A minibinder against a spider peptidase A2 domain protein

The starting design is a minibinder of 67 residues that lays its third helix across several strands of its target, the peptidase A2 domain-containing protein of Araneus ventricosus. All structures and binding outcomes here are predictions drawn from modeled complexes, not measurements.

Target sequence: MTATGDLQKFDRLLITDRKSDLRFSVDSGASISFVPAKIYRGRRGSNFMLSAANSTRIRTYGELHLNINIGLRRIFPFAFIIANVSHPILGMDFLTKYALILDFKKKLLTDSLTSLQAVGTPSR

Starting design: DDEVFLRAVDARGRTHPISASLFRRLRRAQRAGDTGEARRLYDELSPVHQEIFRIYARLAEHGLLPQ

The predicted pose of the binder on its target:
């Protein structure tokens, strides 16, 4: 049994944005970062469902711009897609844009530009 | 049948016609690195359609919607 494989599948790293108080799940398996629609319903003109002709449907509700503060002595401006997710997600688009490295074993998010680290909280 | 391919439905259930050919031309210019053509086409969109395009393009780039 490998601890790394088990940690990646069953443990989630939670980091709180100090400005919005949103508790983000940091998920390197998610391509895109999202915020829940139930919290951020409907700016005017932004609430759209996008659908493909092949019956694939993705319901989105616009973009939400946040200035993320997770304790790395930097603010990370980012446009999140508002969607039907159960919790906020920091995905690979965020991590790669800001060169952040996720270490599930140490429960850390490392800023590769400054070497500063934010300590995450494991989810249950 | 491009119009059926990309539909945007607002919170009141109204369909906003989206020129699929315009979105595809814009995506093609973006992917080809033709920043002048991409900017020109993007600026022709209303602010609402600009937001829809930004979401569409990000989803398409990550394989969640067709290119």

Along that helix, binder Ile55 and Leu59 form a hydrophobic center over target Ile81, while binder Val48 and Ile52 join Ala8, from the first strand, around target Phe48. Charged residues line the edge. Binder Glu51 pairs with target Arg43, binder Arg54 with target Glu63, and binder Arg58 with target Glu63 and Asp93. Near the end of the helix, binder His62 rests against target Ser31 and Ile32. This design is the current lead at the outset, and each variant is built on the lead of the moment and compared with it.

Once R12D is in the sequence, predicted affinity is about unchanged. This binder loop position makes no steady contact with the target as arginine or aspartate, which probably explains why the charge reversal is tolerated. Elsewhere, binder Glu51 loses a hydrogen bond to target Ser46. The substitution is not kept.

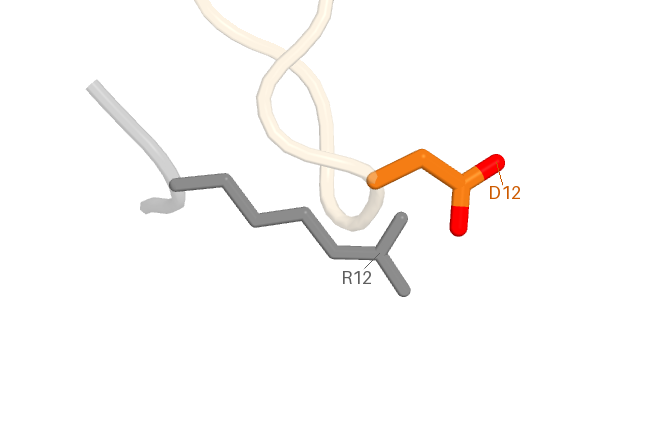
R12D, with the old binder laid onto the new pose and no target residue near enough to draw; close-ups show the old side chain in gray, the new in orange and target residues in blue. Throughout, dashed lines are the polar contacts of just the one model drawn; the description keeps to bonds found in a majority of the models.

The E51M variant, set against the current lead, is predicted to be an equivalent binder. Binder Glu51 has its salt bridge and hydrogen bonds to target Ser46 and the Glu63 backbone, but also sits near the like charge of Glu63. Methionine exchanges all this for nonpolar contact with target Phe48, Gly62 and Glu63. Gains and losses seem to cancel, and glutamate stays.

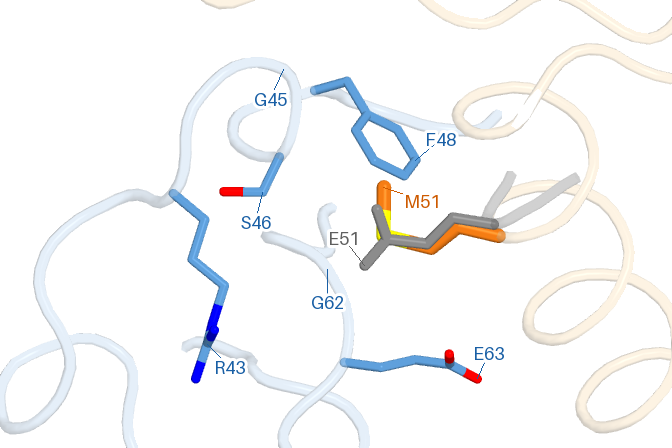
E51M among target Arg43, Ser46, Phe48, Gly62 and Glu63.

The binder with V48Y matches the current lead in computed affinity. Valine, in the third helix, touches target Phe48, whereas tyrosine lies against target Ser46, and binder Leu65 picks up target Ala52. The larger ring apparently just trades one contact for another, so the lead stands.

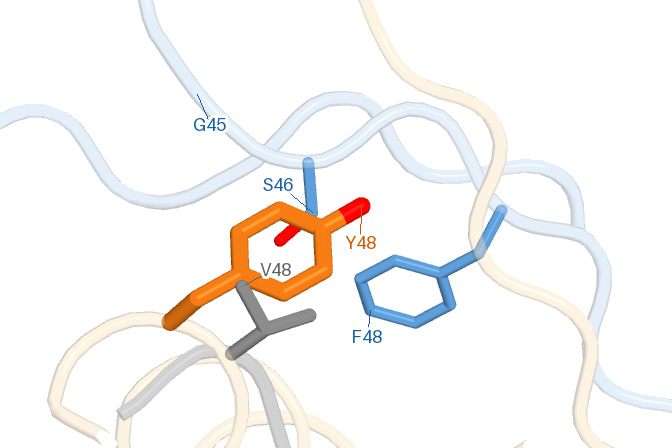
V48Y beside target Gly45, Ser46 and Phe48.

Between the current lead and the A11G variant, the prediction favors neither. In this binder loop, alanine only grazes target Asn47 and glycine only grazes target Gly45, so the methyl group likely contributes little. A new salt bridge from binder Glu51 to target Arg44 brings no net gain, and alanine remains.

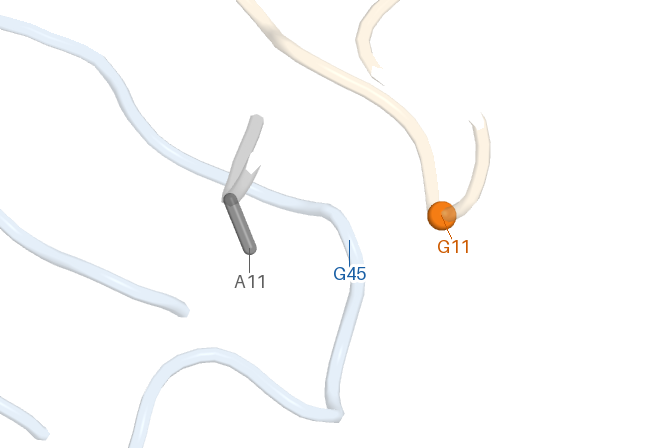
A11G near target Gly45, with the old binder laid onto the new pose.

Variant L59F behaves in the model as an improved binder. Leucine reaches from the third helix to target Ile58 and Ile81. Phenylalanine holds both and extends to target Ala3, Phe34 and Leu50, suggesting a hydrophobic hollow that leucine leaves partly empty. The pose shifts: binder Leu6 replaces Ala8 against target Phe48, binder His62 meets target Asp93, and binder Leu64 forms a backbone hydrogen bond with target Ala53, although the binder's tail loses some packing. This variant becomes the current lead.

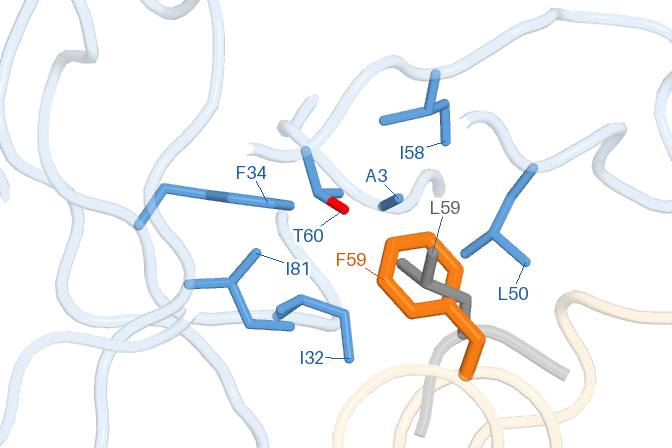
L59F among target Ala3, Phe34, Leu50, Ile58 and Ile81.

With R7E in place, affinity is expected to stay about the same. Arginine, on the binder's first strand, merely brushes target Asn47 and Phe48. Glutamate makes a backbone hydrogen bond with target Met49, and binder Phe5 makes one with target Ser51, as in paired strands. The loss of the binder's Leu6 contact and Leu64 hydrogen bond may offset this. The lead is unchanged.

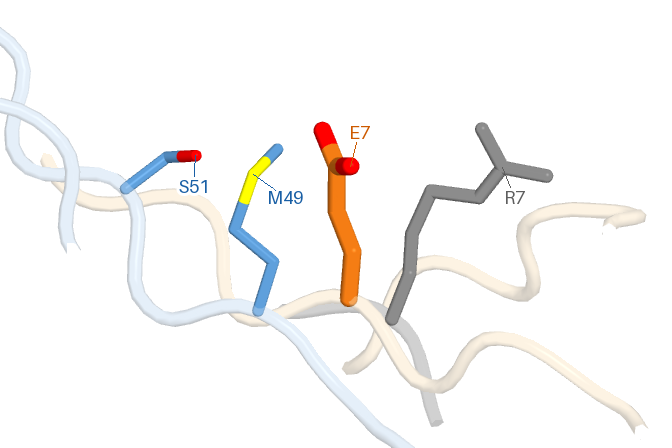
R7E alongside target Met49 and Ser51.

Set against the current lead, the I55L variant is a weaker binder in the model. Binder Ile55 spans target Phe48, Thr60, Gly62, Glu63 and Ile81, but leucine touches only target Phe48 and Leu50. The pose moves, adding backbone bonds along the binder's strand while binder Glu51 loses its hold on target Gly62 and Glu63. Isoleucine branches closer to the backbone than its isomer does, and that shape appears to seat the helix better. It is retained.

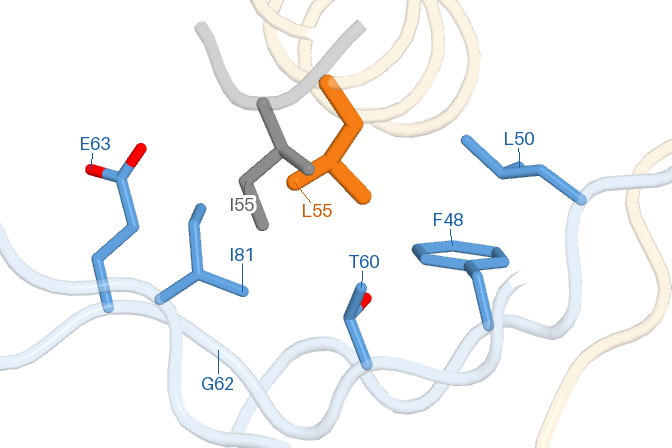
I55L with target Phe48, Leu50, Thr60, Gly62, Glu63 and Ile81.

The binder with F5E is predicted to perform on a par with the current lead. On the first strand, phenylalanine makes only glancing contact with target Met49, and glutamate with target Met49 and Ser51. Neither side chain seems to contribute much in this pose, and the substitution is dropped.

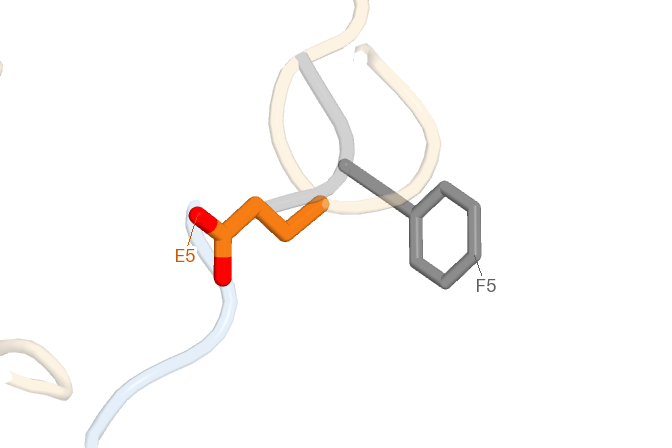
F5E, with no target residue close enough to be drawn.

Of the current lead and the H62G variant, the better predicted binder is the lead. Binder His62 lies against target Ser31, Ile32 and Asp93, whereas glycine offers just a backbone hydrogen bond to Ser31. The pose shifts, and binder Arg58 loses target Ile32. The missing ring is the likely cost, perhaps compounded by glycine's tendency to loosen a helix. Histidine stays.

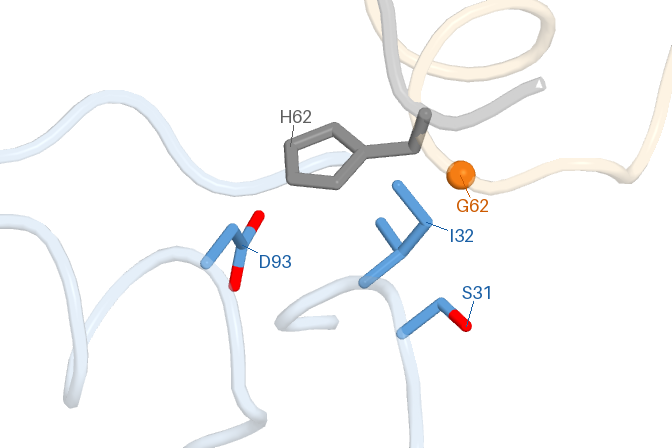
H62G facing target Ser31, Ile32 and Asp93.

Variant R12D, now built on the Phe59 design, is modeled as a binder equivalent to the current lead. Again neither residue at this loop position engages the target steadily, and the substitution is not adopted.

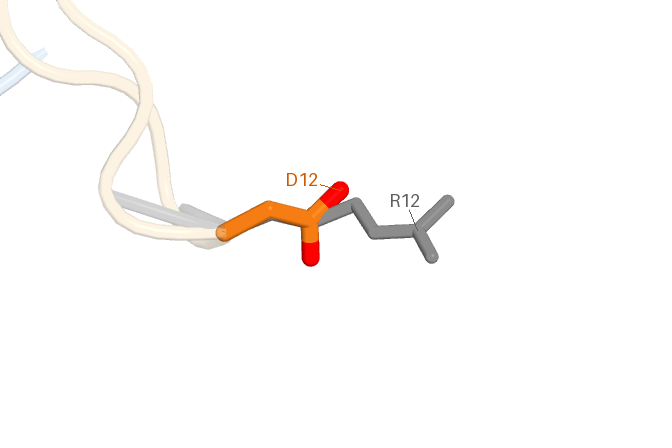
R12D, with no target residue within drawing range.

Once L6Y is introduced, computed affinity is essentially the same. Leucine on the binder's strand leans against target Phe48, while tyrosine finds no steady partner. That contact therefore seems dispensable in this design, but tyrosine brings no advantage and is not kept.

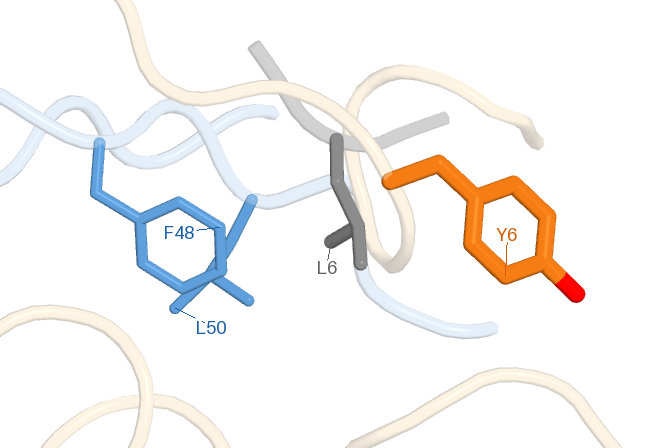
L6Y near target Phe48 and Leu50.

The variant combining R7E and I52M, set against the current lead, is predicted to be a stronger binder. Binder Glu7 and Phe5 again form backbone bonds with target Met49 and Ser51, and this time the binder's Leu6 contact survives. In the helix, binder Ile52 touches target Ser46 and Phe48, and methionine only Phe48. The binder's tail moves from target Ala53 to Thr56. Since R7E alone is neutral, methionine appears to matter, perhaps because its flexible chain accommodates Phe48 while the strands pair. It is not tested alone, however, so the gain may need both substitutions. Both pass into the current lead.

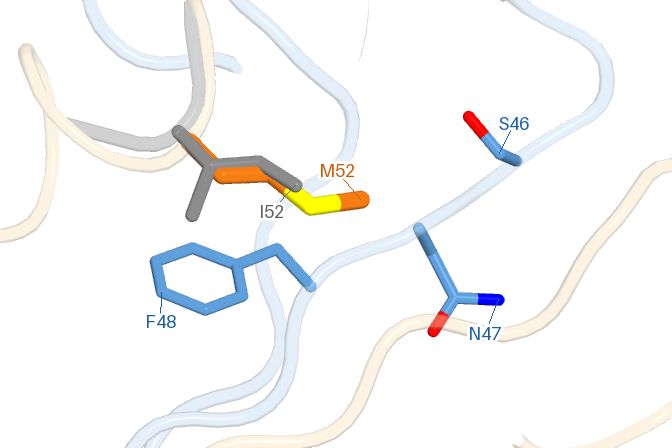
I52M beside target Ser46, Asn47 and Phe48.

The binder with R12D, made on this new background, is predicted to underperform the current lead. The position still has no steady target contact, yet the bond from binder Phe5 to target Ser51 disappears, along with those tying binder Leu64 to target Thr56 and the packing of binder Ile18 against target Phe48. Local contacts do not explain why a previously tolerated substitution now costs affinity. Arginine is retained.

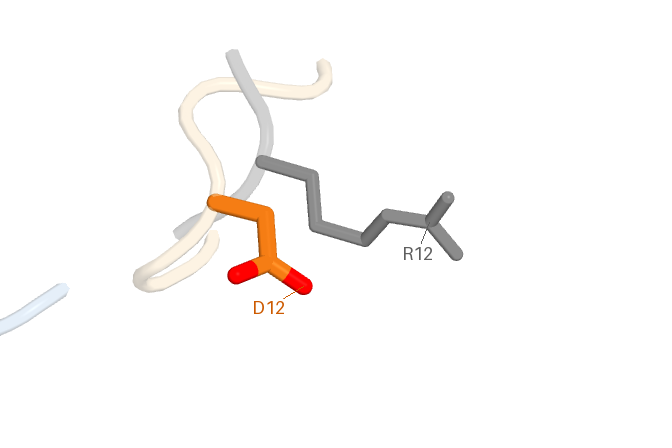
R12D, with no target residue near enough to appear.

Of the current lead and a variant with F5E and M52I, the lead is expected to bind better. Binder Glu5 gains a salt bridge to target Arg57 but lacks the backbone bond to target Ser51. Binder Ile52 still touches target Phe48, though binder Ile18 no longer does, and the tail leaves target Thr56. The result fits a role for methionine, but the substitutions cannot be separated on this background. Neither is kept.

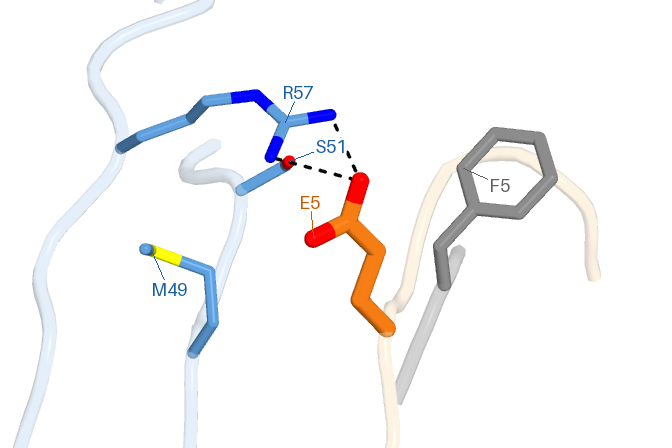
F5E with target Met49, Ser51 and Arg57.

Variant E44Q with H62G behaves in the model as a severely compromised binder. Position 44, in the binder's second helix, has no steady target contact before or after. Glycine again gives up target Ile32 and Asp93 for a backbone bond to Ser31, and binder Ile55 loses target Ile81. The earlier result for H62G makes it the likelier cause, although E44Q may contribute. The lead stands.

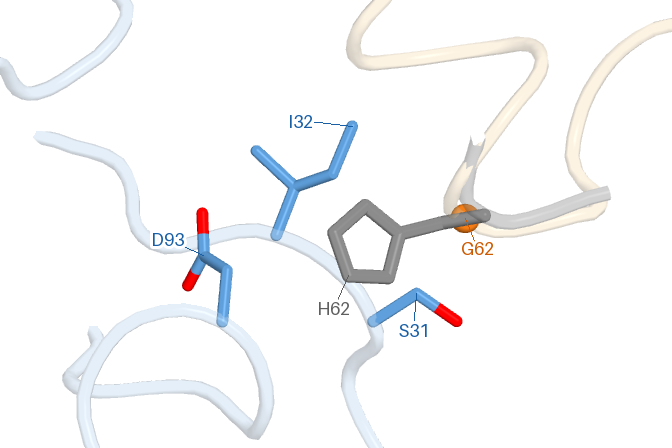
H62G opposite target Ser31, Ile32 and Asp93.

Once M52I and I55L are both in the sequence, predicted affinity is far lower. In the lead, these helix positions together cover target Phe48, and binder Ile55 reaches across to target Ile81. The variant yields no reliable bound arrangement, so its contacts cannot be read. I55L is unfavorable alone, and removing methionine may compound the loss. Both are discarded.

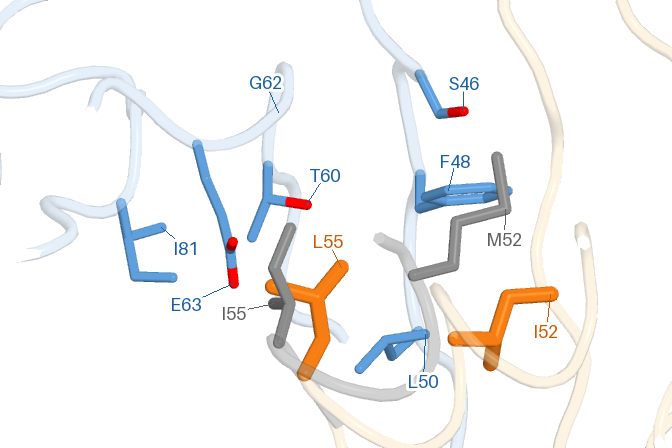
I55L and M52I with target Phe48, Thr60, Gly62, Glu63 and Ile81.

The V48T variant, set against the current lead, is computed to be a stronger binder. Binder Val48 by now only skims target Ser46, and threonine makes no steady contact, so the contacts do not account for the gain. A polar side chain of similar size may simply suit an exposed position. The substitution is carried forward.

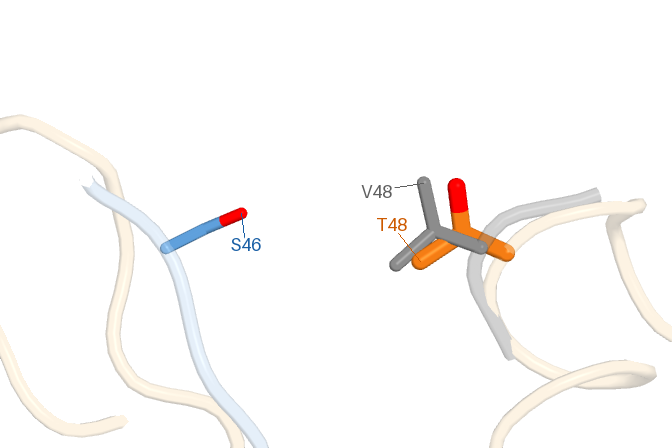
V48T near target Ser46.

This last variant is the best design overall. It carries R7E, V48T, I52M and L59F, has a confidently modeled interface, and is predicted to bind far better than the starting design.

Final design: DDEVFLEAVDARGRTHPISASLFRRLRRAQRAGDTGEARRLYDELSPTHQEMFRIYARFAEHGLLPQ

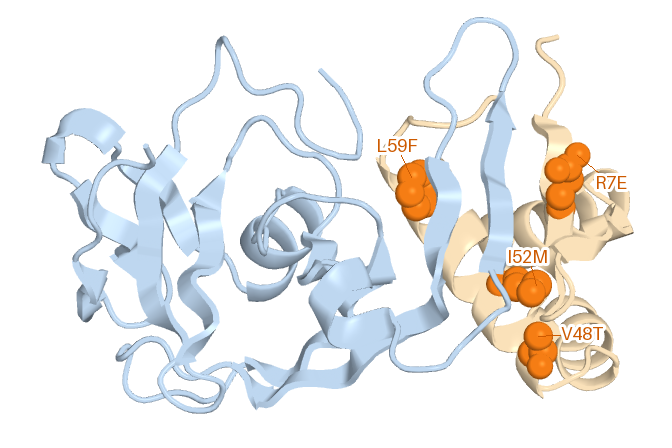
The whole final complex, with the target in pale blue, the binder in pale orange and side chains that differ from the start as orange spheres.

The predictions favor a helix with closely fitted hydrophobic side chains at its center. This target prefers phenylalanine at binder position 59, among its own Phe34, Leu50, Ile58 and Ile81, and isoleucine at binder position 55, reaching from its Phe48 to Ile81. Methionine at binder position 52, against target Phe48, is favored in company with binder Glu7. Beside the helix, binder residues 3, 5, 7 and 9 pair through their backbones with target Ala53, Ser51, Met49 and Asn47.

At the edge, the favored design keeps binder His62 against target Ile32 and Asp93, and binder Arg54 and Arg58 opposite the target's acidic residues, although these arginines are never varied. Binder position 51 accepts glutamate or methionine in the starting design, and threonine is preferred to valine at binder position 48. The predictions argue against leucine at binder position 55 and glycine at 62 and, once Glu7 and Met52 are present, against aspartate at 12 or the combination of glutamate at 5 with isoleucine at 52.